# Varying a nanobody against SsaM

The surface of SsaM covered by this nanobody had a helical stretch, where glutamates bordered a patch of leucine and phenylalanine, and a neighbouring, largely hydrophobic strand. SsaM is a bacterial secretion system apparatus protein.

Target sequence: MDWDLITERNIQLFIQLAGLAERPLATNMFWRQGQYETYLNYHNGRIHLCQILKQTFLDEELLFKALANWKPAAFQGIPQRLFLLRDGLAMSCSPPLSSSAELWLRLHHRQIKFLESQCVHG

Starting nanobody: QWQLVESGGGLVQAGGSLRLSCTASGFTGEIAWEGWYRQTAGNEREWVAFISSSGKTRYADSVKGRFTISRDNAKNTVYLQMNSLKPEDTAVYYCAALADGPYGLSWGQGTPVTVSS

The predicted pose of the binder on its target:
């Protein structure tokens, strides 16, 4: 049983508060908004949040800025993982069991803010 | 499975020097970035120096002119030469690497450095 009523309600609330397009709930969901992809996954009782900034080209200055500003504690004490993809930079985390949609929303916004603030197009 | 192994930490008097080493092993992809962070008691980990696969380097303002990062590709090893050390440089120093693929930003175990006045 991978889905309980409280988890389902929290996922629905998160989607609404984050302004993401509503859709039938699934254990693996994603949204695309411009150069950003947002993933919400449910696996083994845990939520996994991932934000990907898609770039056709990642230069060394972007990577320097992202790495220099890497501060895991800035995310409500929830550890973040930073990944280099072929076409982007991704940040992911797994909030604690029984955490709230409000915490997920803060993490979601912090992930976006971090990735946006490190972008230099130039 | 891959890992980062650090060495070279220790106790040194102010004005002295240390060289830290970080060797990556078991890795199958291209390492895009390597570098050093440090952490003092009660504070967040902060970056110190980075080196990219192309050899470009960057330094935190607090260490510019005193620390030098370099890479020996034959040994798959990154060095941090720390000169003119100050008591404020006392910290646990962590090696980090970011590579292509599923591994993400990875950390060594940390090597403590103590600079006595």
């Amino acid at each position: 049983m991978d889905w309980d009523l409280i988890t389902e309600r929290n996922i629905q609330l998160f989607i609404q508060l984050a302004g993401l397009a509503e859709r039938p709930l699934a254990t693996n969901m994603f949204w695309r908004q411009g150069q950003y992809e947002t993933y919400l996954n449910y696996h083994n009782g845990r939520i996994h949040l991932c934000q990907i900034l898609k770039q056709t080209f990642l230069d060394e200055e972007l990577l320097f800025k992202a790495l220099a500003n890497w501060k895991p504690a800035a995310f409500q004490g929830i550890p973040q993982r930073l990944f280099l993809l072929r076409d982007g930079l991704a940040m992911s985390c797994s909030p604690p069991l029984s955490s709230s949609a409000e915490l997920w929303l803060r993490l979601h916004h912090r992930q976006i803010k971090f990735l946006e603030s490190q972008c230099v197009h130039g | 499975q891959w890992q980062l192994v650090e060495s070279g930490g220790g106790l040194v008097q102010a004005g002295g020097s240390l060289r830290l080493s970080c060797t990556a092993s078991g890795f199958t992809g291209e390492i895009a970035w390597e570098g050093w962070y440090r952490q003092t008691a009660g504070n967040e980990r902060e970056w110190v120096a980075f080196i990219s696969s192309s050899g470009k380097t960057r330094y935190a303002d607090s260490v510019k002119g005193r620390f030098t990062i370099s890479r020996d590709n034959a040994k798959n090893t990154v060095y941090l030469q720390m000169n003119s050390l100050k008591p404020e440089d006392t910290a646990v120093y962590y090696c980090a690497a970011l590579a292509d693929g599923p591994y993400g930003l990875s950390w060594g175990q940390g090597t403590p450095v103590t600079v006595s006045s």

Nothing was measured in a lab: every structure and every outcome here came from computational prediction. Residues are numbered sequentially along each chain, not by an antibody scheme.

At the start, the binder's W33 in CDR1 and F50 in CDR2 lay against target F64 and L67 on the helix. Its S52, S54 and K56 made polar contacts with target E60, while L98 and L105 in CDR3 reached the strand. Each trial altered the baseline, meaning the best design so far, and was compared with it.

## Trial 1: K to R at position 56

In CDR2, K56 formed a salt bridge with target E60 and leaned on F64. Predicted binding remained comparable after substitution with arginine, and the baseline stood. R56 kept those contacts and added a salt bridge to target E61. An extra charge pair may bring little where water competes for the charges.

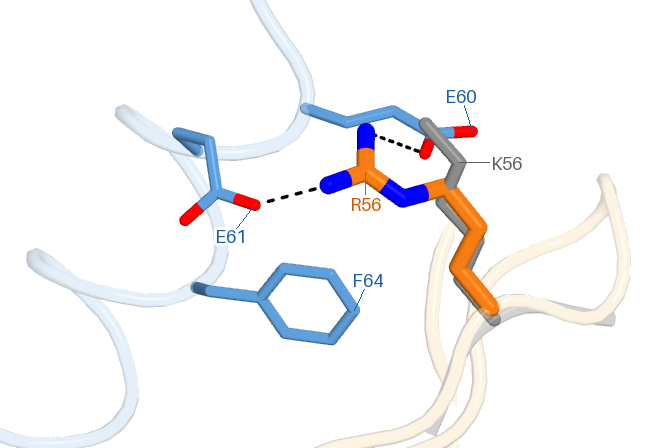
K to R at position 56 beside target E60, E61 and F64, with the old side chain gray, the new one orange and target residues blue. These views use one predicted model apiece and draw its polar contacts as dashes; the discussion ignores those that don't recur across predictions.

## Trial 2: D to F at position 100

D100 in CDR3 only grazed target L84. The phenylalanine variant's affinity was estimated to be higher, and it became the baseline. F100 lay against target L58, L84, L85 and R86. Elsewhere, binder E30 gained a salt bridge to target R86, while binder W107 left target W70. An aromatic ring probably suited this leucine-rich patch better than a carboxylate, which is costly to bury.

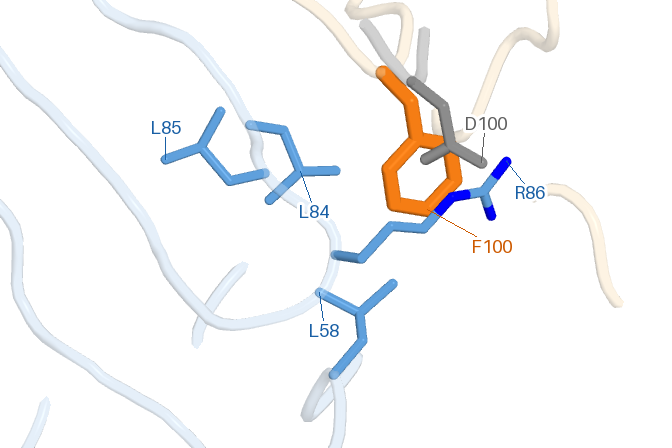
D to F at position 100, with target L58, L84, L85 and R86.

## Trial 3: E to L at position 30, A to T at 32, I to M at 51

In CDR1, E30 paired with target R86 and A32 brushed L84, while I51 in CDR2 skimmed target F64. Substituting leucine, threonine and methionine, respectively, was a predicted setback and was not kept. T32 settled against target L84, but L30 and M51 had no lasting contact. The lost R86 salt bridge may have mattered, though no substitution was tested alone.

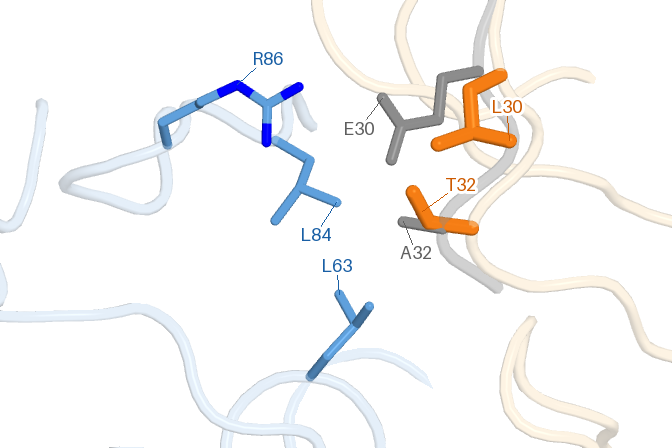
A to T at position 32 and E to L at position 30, with target L63, L84 and R86.

## Trial 4: S to M at position 52

S52 in CDR2 hydrogen-bonded to target E60 and touched F64. The methionine variant was modelled to bind about as strongly as the baseline, so serine stayed. M52 gave up the hydrogen bond but rested on target E60, L63 and F64. Its added nonpolar contact may have offset that loss and others at binder W33 and F100.

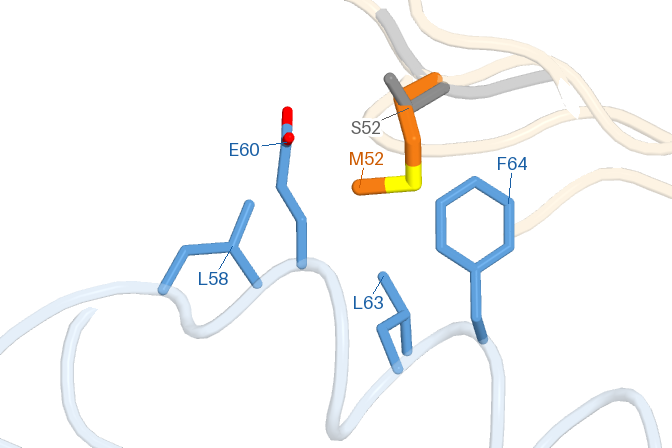
S to M at position 52, with target L58, E60, L63 and F64.

## Trial 5: F to I at position 50

The ring of F50 in CDR2 covered target F64, L67 and A68. Computed binding deteriorated with isoleucine in its place, and F50 was retained. I50 still met target F64 and L67 but no longer reached A68, suggesting that the smaller, branched side chain covered the helix less fully.

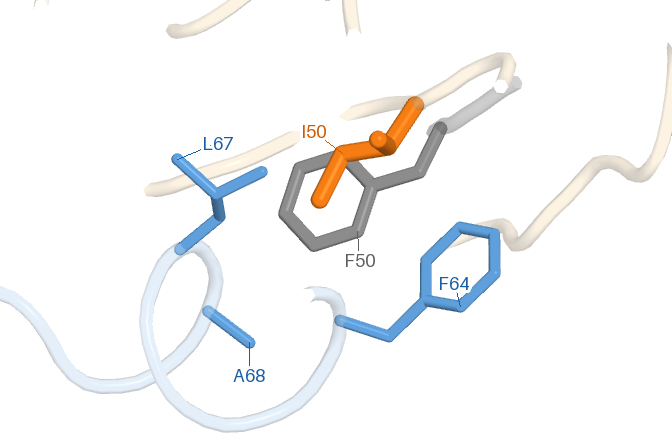
F to I at position 50, with target F64, L67 and A68.

## Trial 6: F to M at position 50, L to D at 98, Y to W at 103

Binder F50 sat on the target helix, while in CDR3, L98 touched target F83 and L84, and Y103 just reached R81. With methionine, aspartate and tryptophan at these positions, estimated affinity was far lower, and the baseline stood. The variant could not be placed reliably on the target, so its contacts were unknown. Putting a charge against the hydrophobic strand was a plausible cause, but the effects could not be separated.

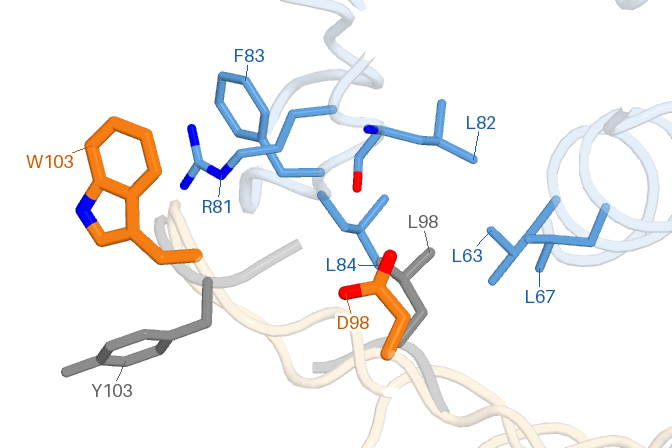
L to D at position 98 and Y to W at position 103, laid onto the earlier design's pose, with target residues including R81, F83 and L84.

## Trial 7: R to Y at position 58

Binder R58 in CDR2 formed a salt bridge with target E61 and touched F64. Tyrosine here was computed to be a setback and was dropped. Y58 hydrogen-bonded to target E61 and still met F64, but binder S52 and K56 lost contact with F64, and binder F100 with target L58. The rigid ring may have disturbed the surrounding fit.

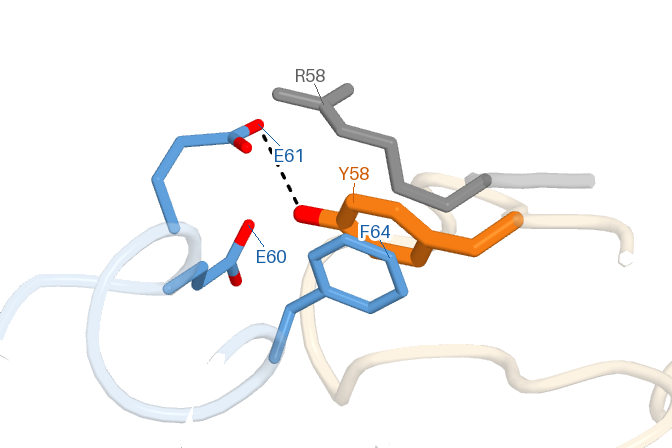
R to Y at position 58, with target E60, E61 and F64.

## Trial 8: Y to F at position 103

Y103 in CDR3 made only glancing contact with target R81. The phenylalanine variant was predicted to bind about as strongly as the baseline, which stayed in place. F103 was just as peripheral, so the hydroxyl group probably contributed little.

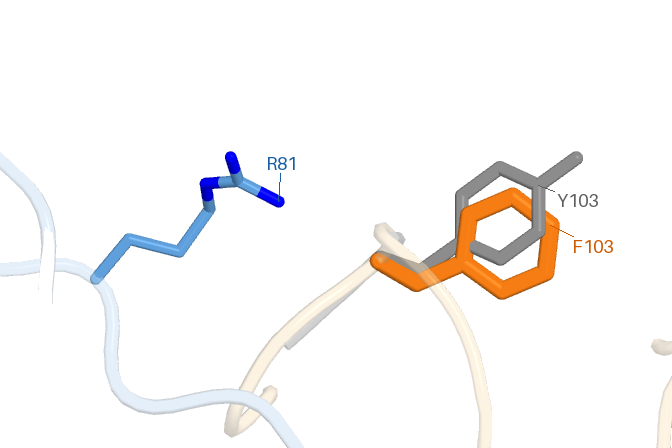
Y to F at position 103, with target R81.

## Trial 9: R to I at position 58

Binder R58, still paired with target E61 and touching F64, was replaced by isoleucine. Predicted binding improved, and I58 joined F100 in the baseline. It rested against target E61 without a salt bridge. Nearby, the binder's framework Y37 moved its hydrogen bond from the backbone of target L67 to that of F64, while binder W47 and F50 lost contact with target A68 and L67, respectively. A compact side chain may have let this face settle better than arginine or tyrosine allowed.

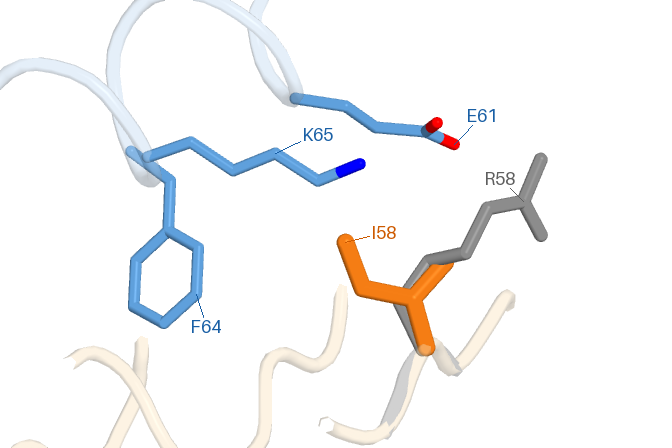
R to I at position 58, with the old binder laid onto the new pose beside target E61, F64 and K65.

## Trial 10: E to D at position 30, G to T at 101, L to D at 105

Binder E30 paired with target R86. In CDR3, G101 and L105 made backbone hydrogen bonds to target L84 and L82, respectively, and L105 also lay against target L67 and L82. With aspartates at 30 and 105 and threonine at 101, affinity was estimated to be far lower, and none was kept. No dependable binding arrangement emerged. Threonine may have strained the backbone pairing, or D105 may have resisted burial, but neither was isolated.

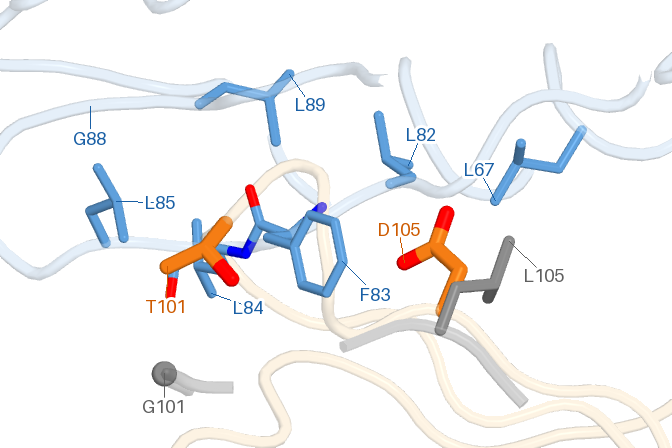
L to D at position 105 and G to T at position 101, laid onto the earlier design's pose, with target residues including L67, L82 and L84.

## Trial 11: F to N at position 50

In this baseline, binder F50 lay across target E60, E61 and F64. Asparagine was a predicted step backward, so F50 stayed. N50 touched only target F64, and new polar contacts from binder E44 and K56 apparently did not compensate. As with isoleucine, the likely problem was losing the ring's broad surface.

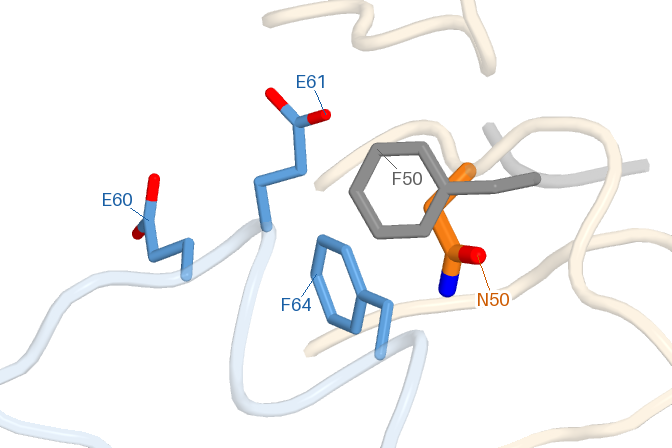
F to N at position 50, with target E60, E61 and F64.

## Trial 12: W to R at position 33, G to V at 35, L to W at 98

In CDR1, W33 covered target E60, F64 and L67, and G35 grazed F64. L98 in CDR3 met target L84. The variant carrying arginine, valine and tryptophan was modelled to bind far less strongly than the baseline and was set aside.

The binder shifted. R33 formed a salt bridge with target E60, V35 met target F64, and W98 spread across helix and strand, but binder Y37 came away from target F64 and L67. Added bulk or charge may have displaced the binder, so new contacts alone were a poor guide.

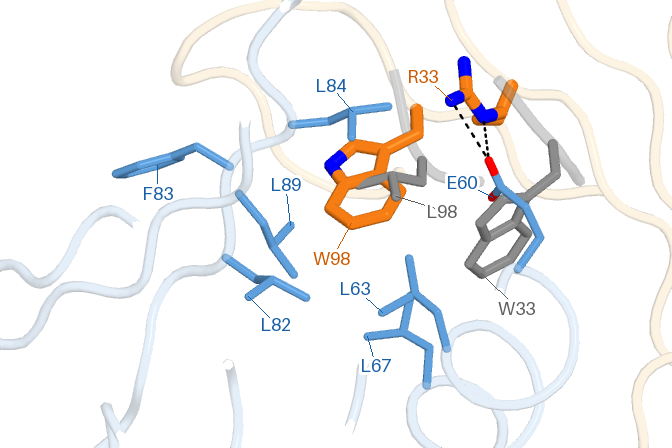
L to W at position 98 and W to R at position 33, with target residues including E60, L63, L67 and L84.

## Trial 13: L to M at position 105

L105 in CDR3 nestled against target L67 and L82 and shared a backbone hydrogen bond with L82. Predicted binding deteriorated after substitution with methionine, and leucine remained. M105 kept the same contacts, so they did not explain the result. Leucine's branched, less flexible shape may simply have fitted better.

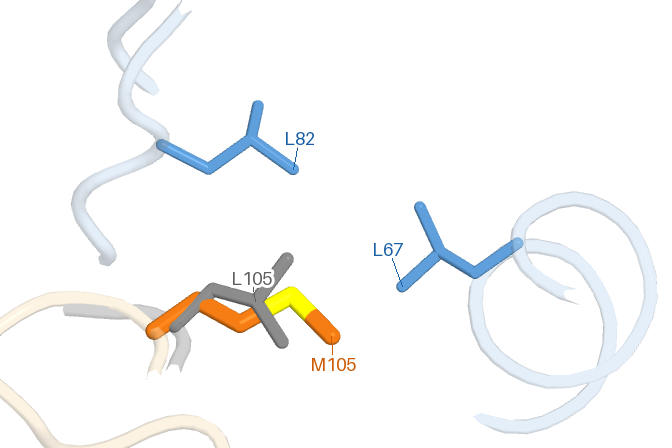
L to M at position 105, with target L67 and L82.

## Trial 14: F to M at position 100

At this stage, F100 in CDR3 rested on target L84. The methionine variant's estimated affinity was close to that of the baseline, which kept F100. M100 touched target L84 and R86. Taken with the earlier aspartate, this suggested that a sizeable hydrophobic side chain mattered more than aromaticity.

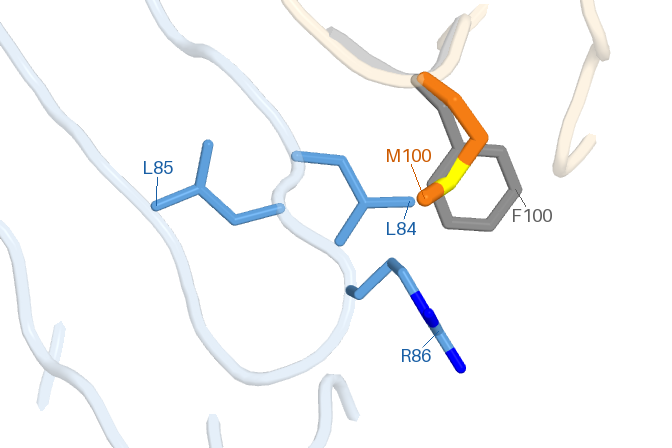
F to M at position 100, with target L84, L85 and R86.

## Trial 15: L to Q at position 105

Binder L105, spanning target L67 on the helix and L82 on the strand, became glutamine. This was predicted to be a setback and was not carried forward. Q105 kept the backbone hydrogen bond and contact with target L82 but lost L67. A polar amide probably matched this site less well than leucine's branched hydrocarbon.

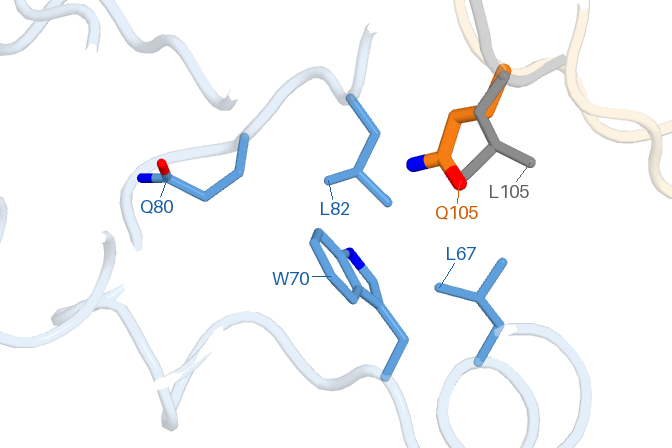
L to Q at position 105, with target L67, W70, Q80 and L82.

## Trial 16: W to I at position 33, E to M at 34, K to R at 56

In CDR1, W33 touched target E60, F64 and L67, while E34 had no persistent target contact. K56 in CDR2 paired with target E61. Computed binding improved with isoleucine, methionine and arginine at these positions, and all three entered the baseline.

The binder shifted, with I33 against target L63, F64 and L67, R56 bridging to target E60 and E61, and M34 still without a steady target partner. Binder Y37 returned its hydrogen bond to the backbone of target L67, and binder W47 and F50 regained target A68 and L67, respectively. Arginine alone had made little difference in trial 1, but on another baseline, so the gain could be assigned only to the combination.

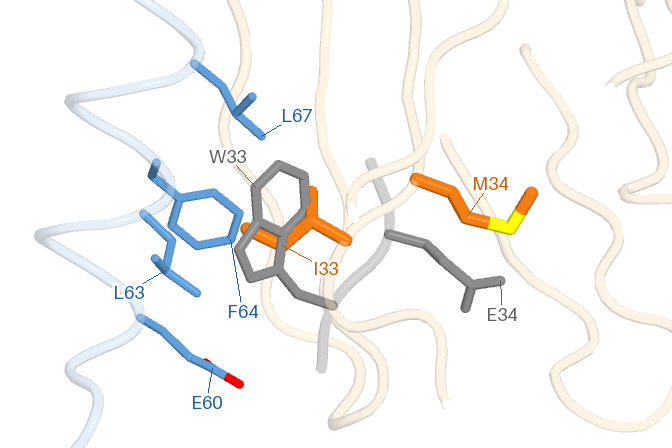
W to I at position 33 and E to M at position 34, with target E60, L63, F64 and L67.

## Trial 17: L to F at position 98

L98 in CDR3 now touched target L67 and L84. Predicted binding remained comparable with phenylalanine, and L98 stayed. F98 additionally reached target L82, F83 and L89, while binder F100 lost target L58. The ring's gains may have been offset by its neighbour's loss.

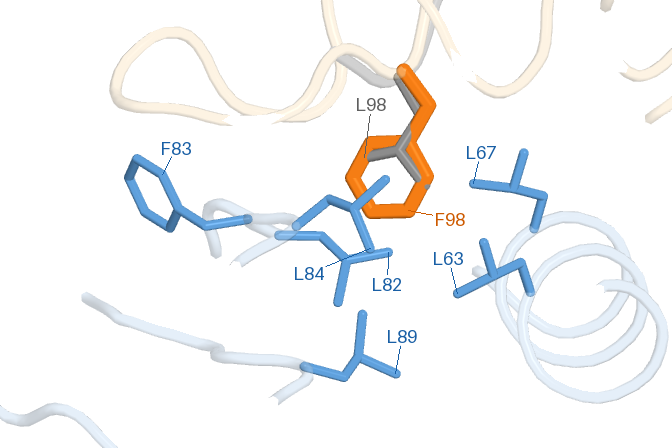
L to F at position 98, with target L63, L67, L82, F83, L84 and L89.

## The resulting design

The best design overall came from trial 16 and was predicted to bind far better than the start. It carried W to I at position 33, E to M at 34, K to R at 56, R to I at 58 and D to F at 100, and its interface was modelled with confidence.

Final nanobody: QWQLVESGGGLVQAGGSLRLSCTASGFTGEIAIMGWYRQTAGNEREWVAFISSSGRTIYADSVKGRFTISRDNAKNTVYLQMNSLKPEDTAVYYCAALAFGPYGLSWGQGTPVTVSS

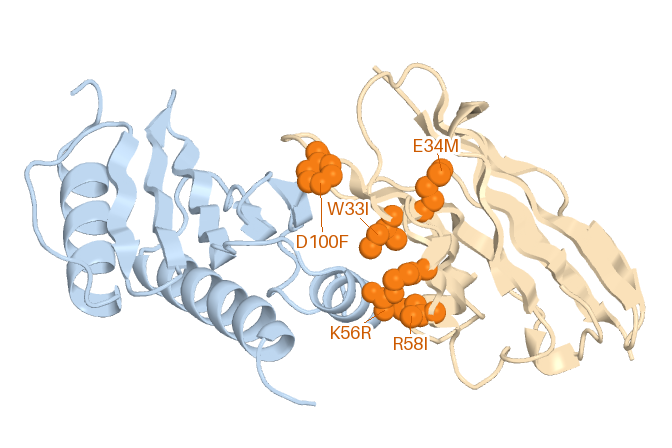
The final complex, with the target pale blue, the binder pale orange and side chains that differ from the start as orange spheres.

## What SsaM wanted from a binder

Along the target strand, the predictions favored a hydrophobic CDR3: leucine or phenylalanine at 98, phenylalanine or methionine at 100, and leucine at 105. Binder G101 and L105 supplied backbone hydrogen bonds to target L84 and L82.

Over the helix around target F64 and L67, they favored phenylalanine at binder position 50, compact isoleucine at 58, and I33 in combination with M34 and R56. Framework Y37, W47 and W107 added support. Polar contacts bordered this core, with binder S52, S54 and R56 meeting target E60, R56 also meeting E61, and binder E30 pairing with target R86.

The predictions disfavored isoleucine or asparagine at 50, tyrosine at 58, aspartate at 100, and methionine or glutamine at 105. The largest predicted losses all came from combinations that placed a charge at a hydrophobic contact position (33, 98 or 105), a pattern worth avoiding even though those charges were never tested alone.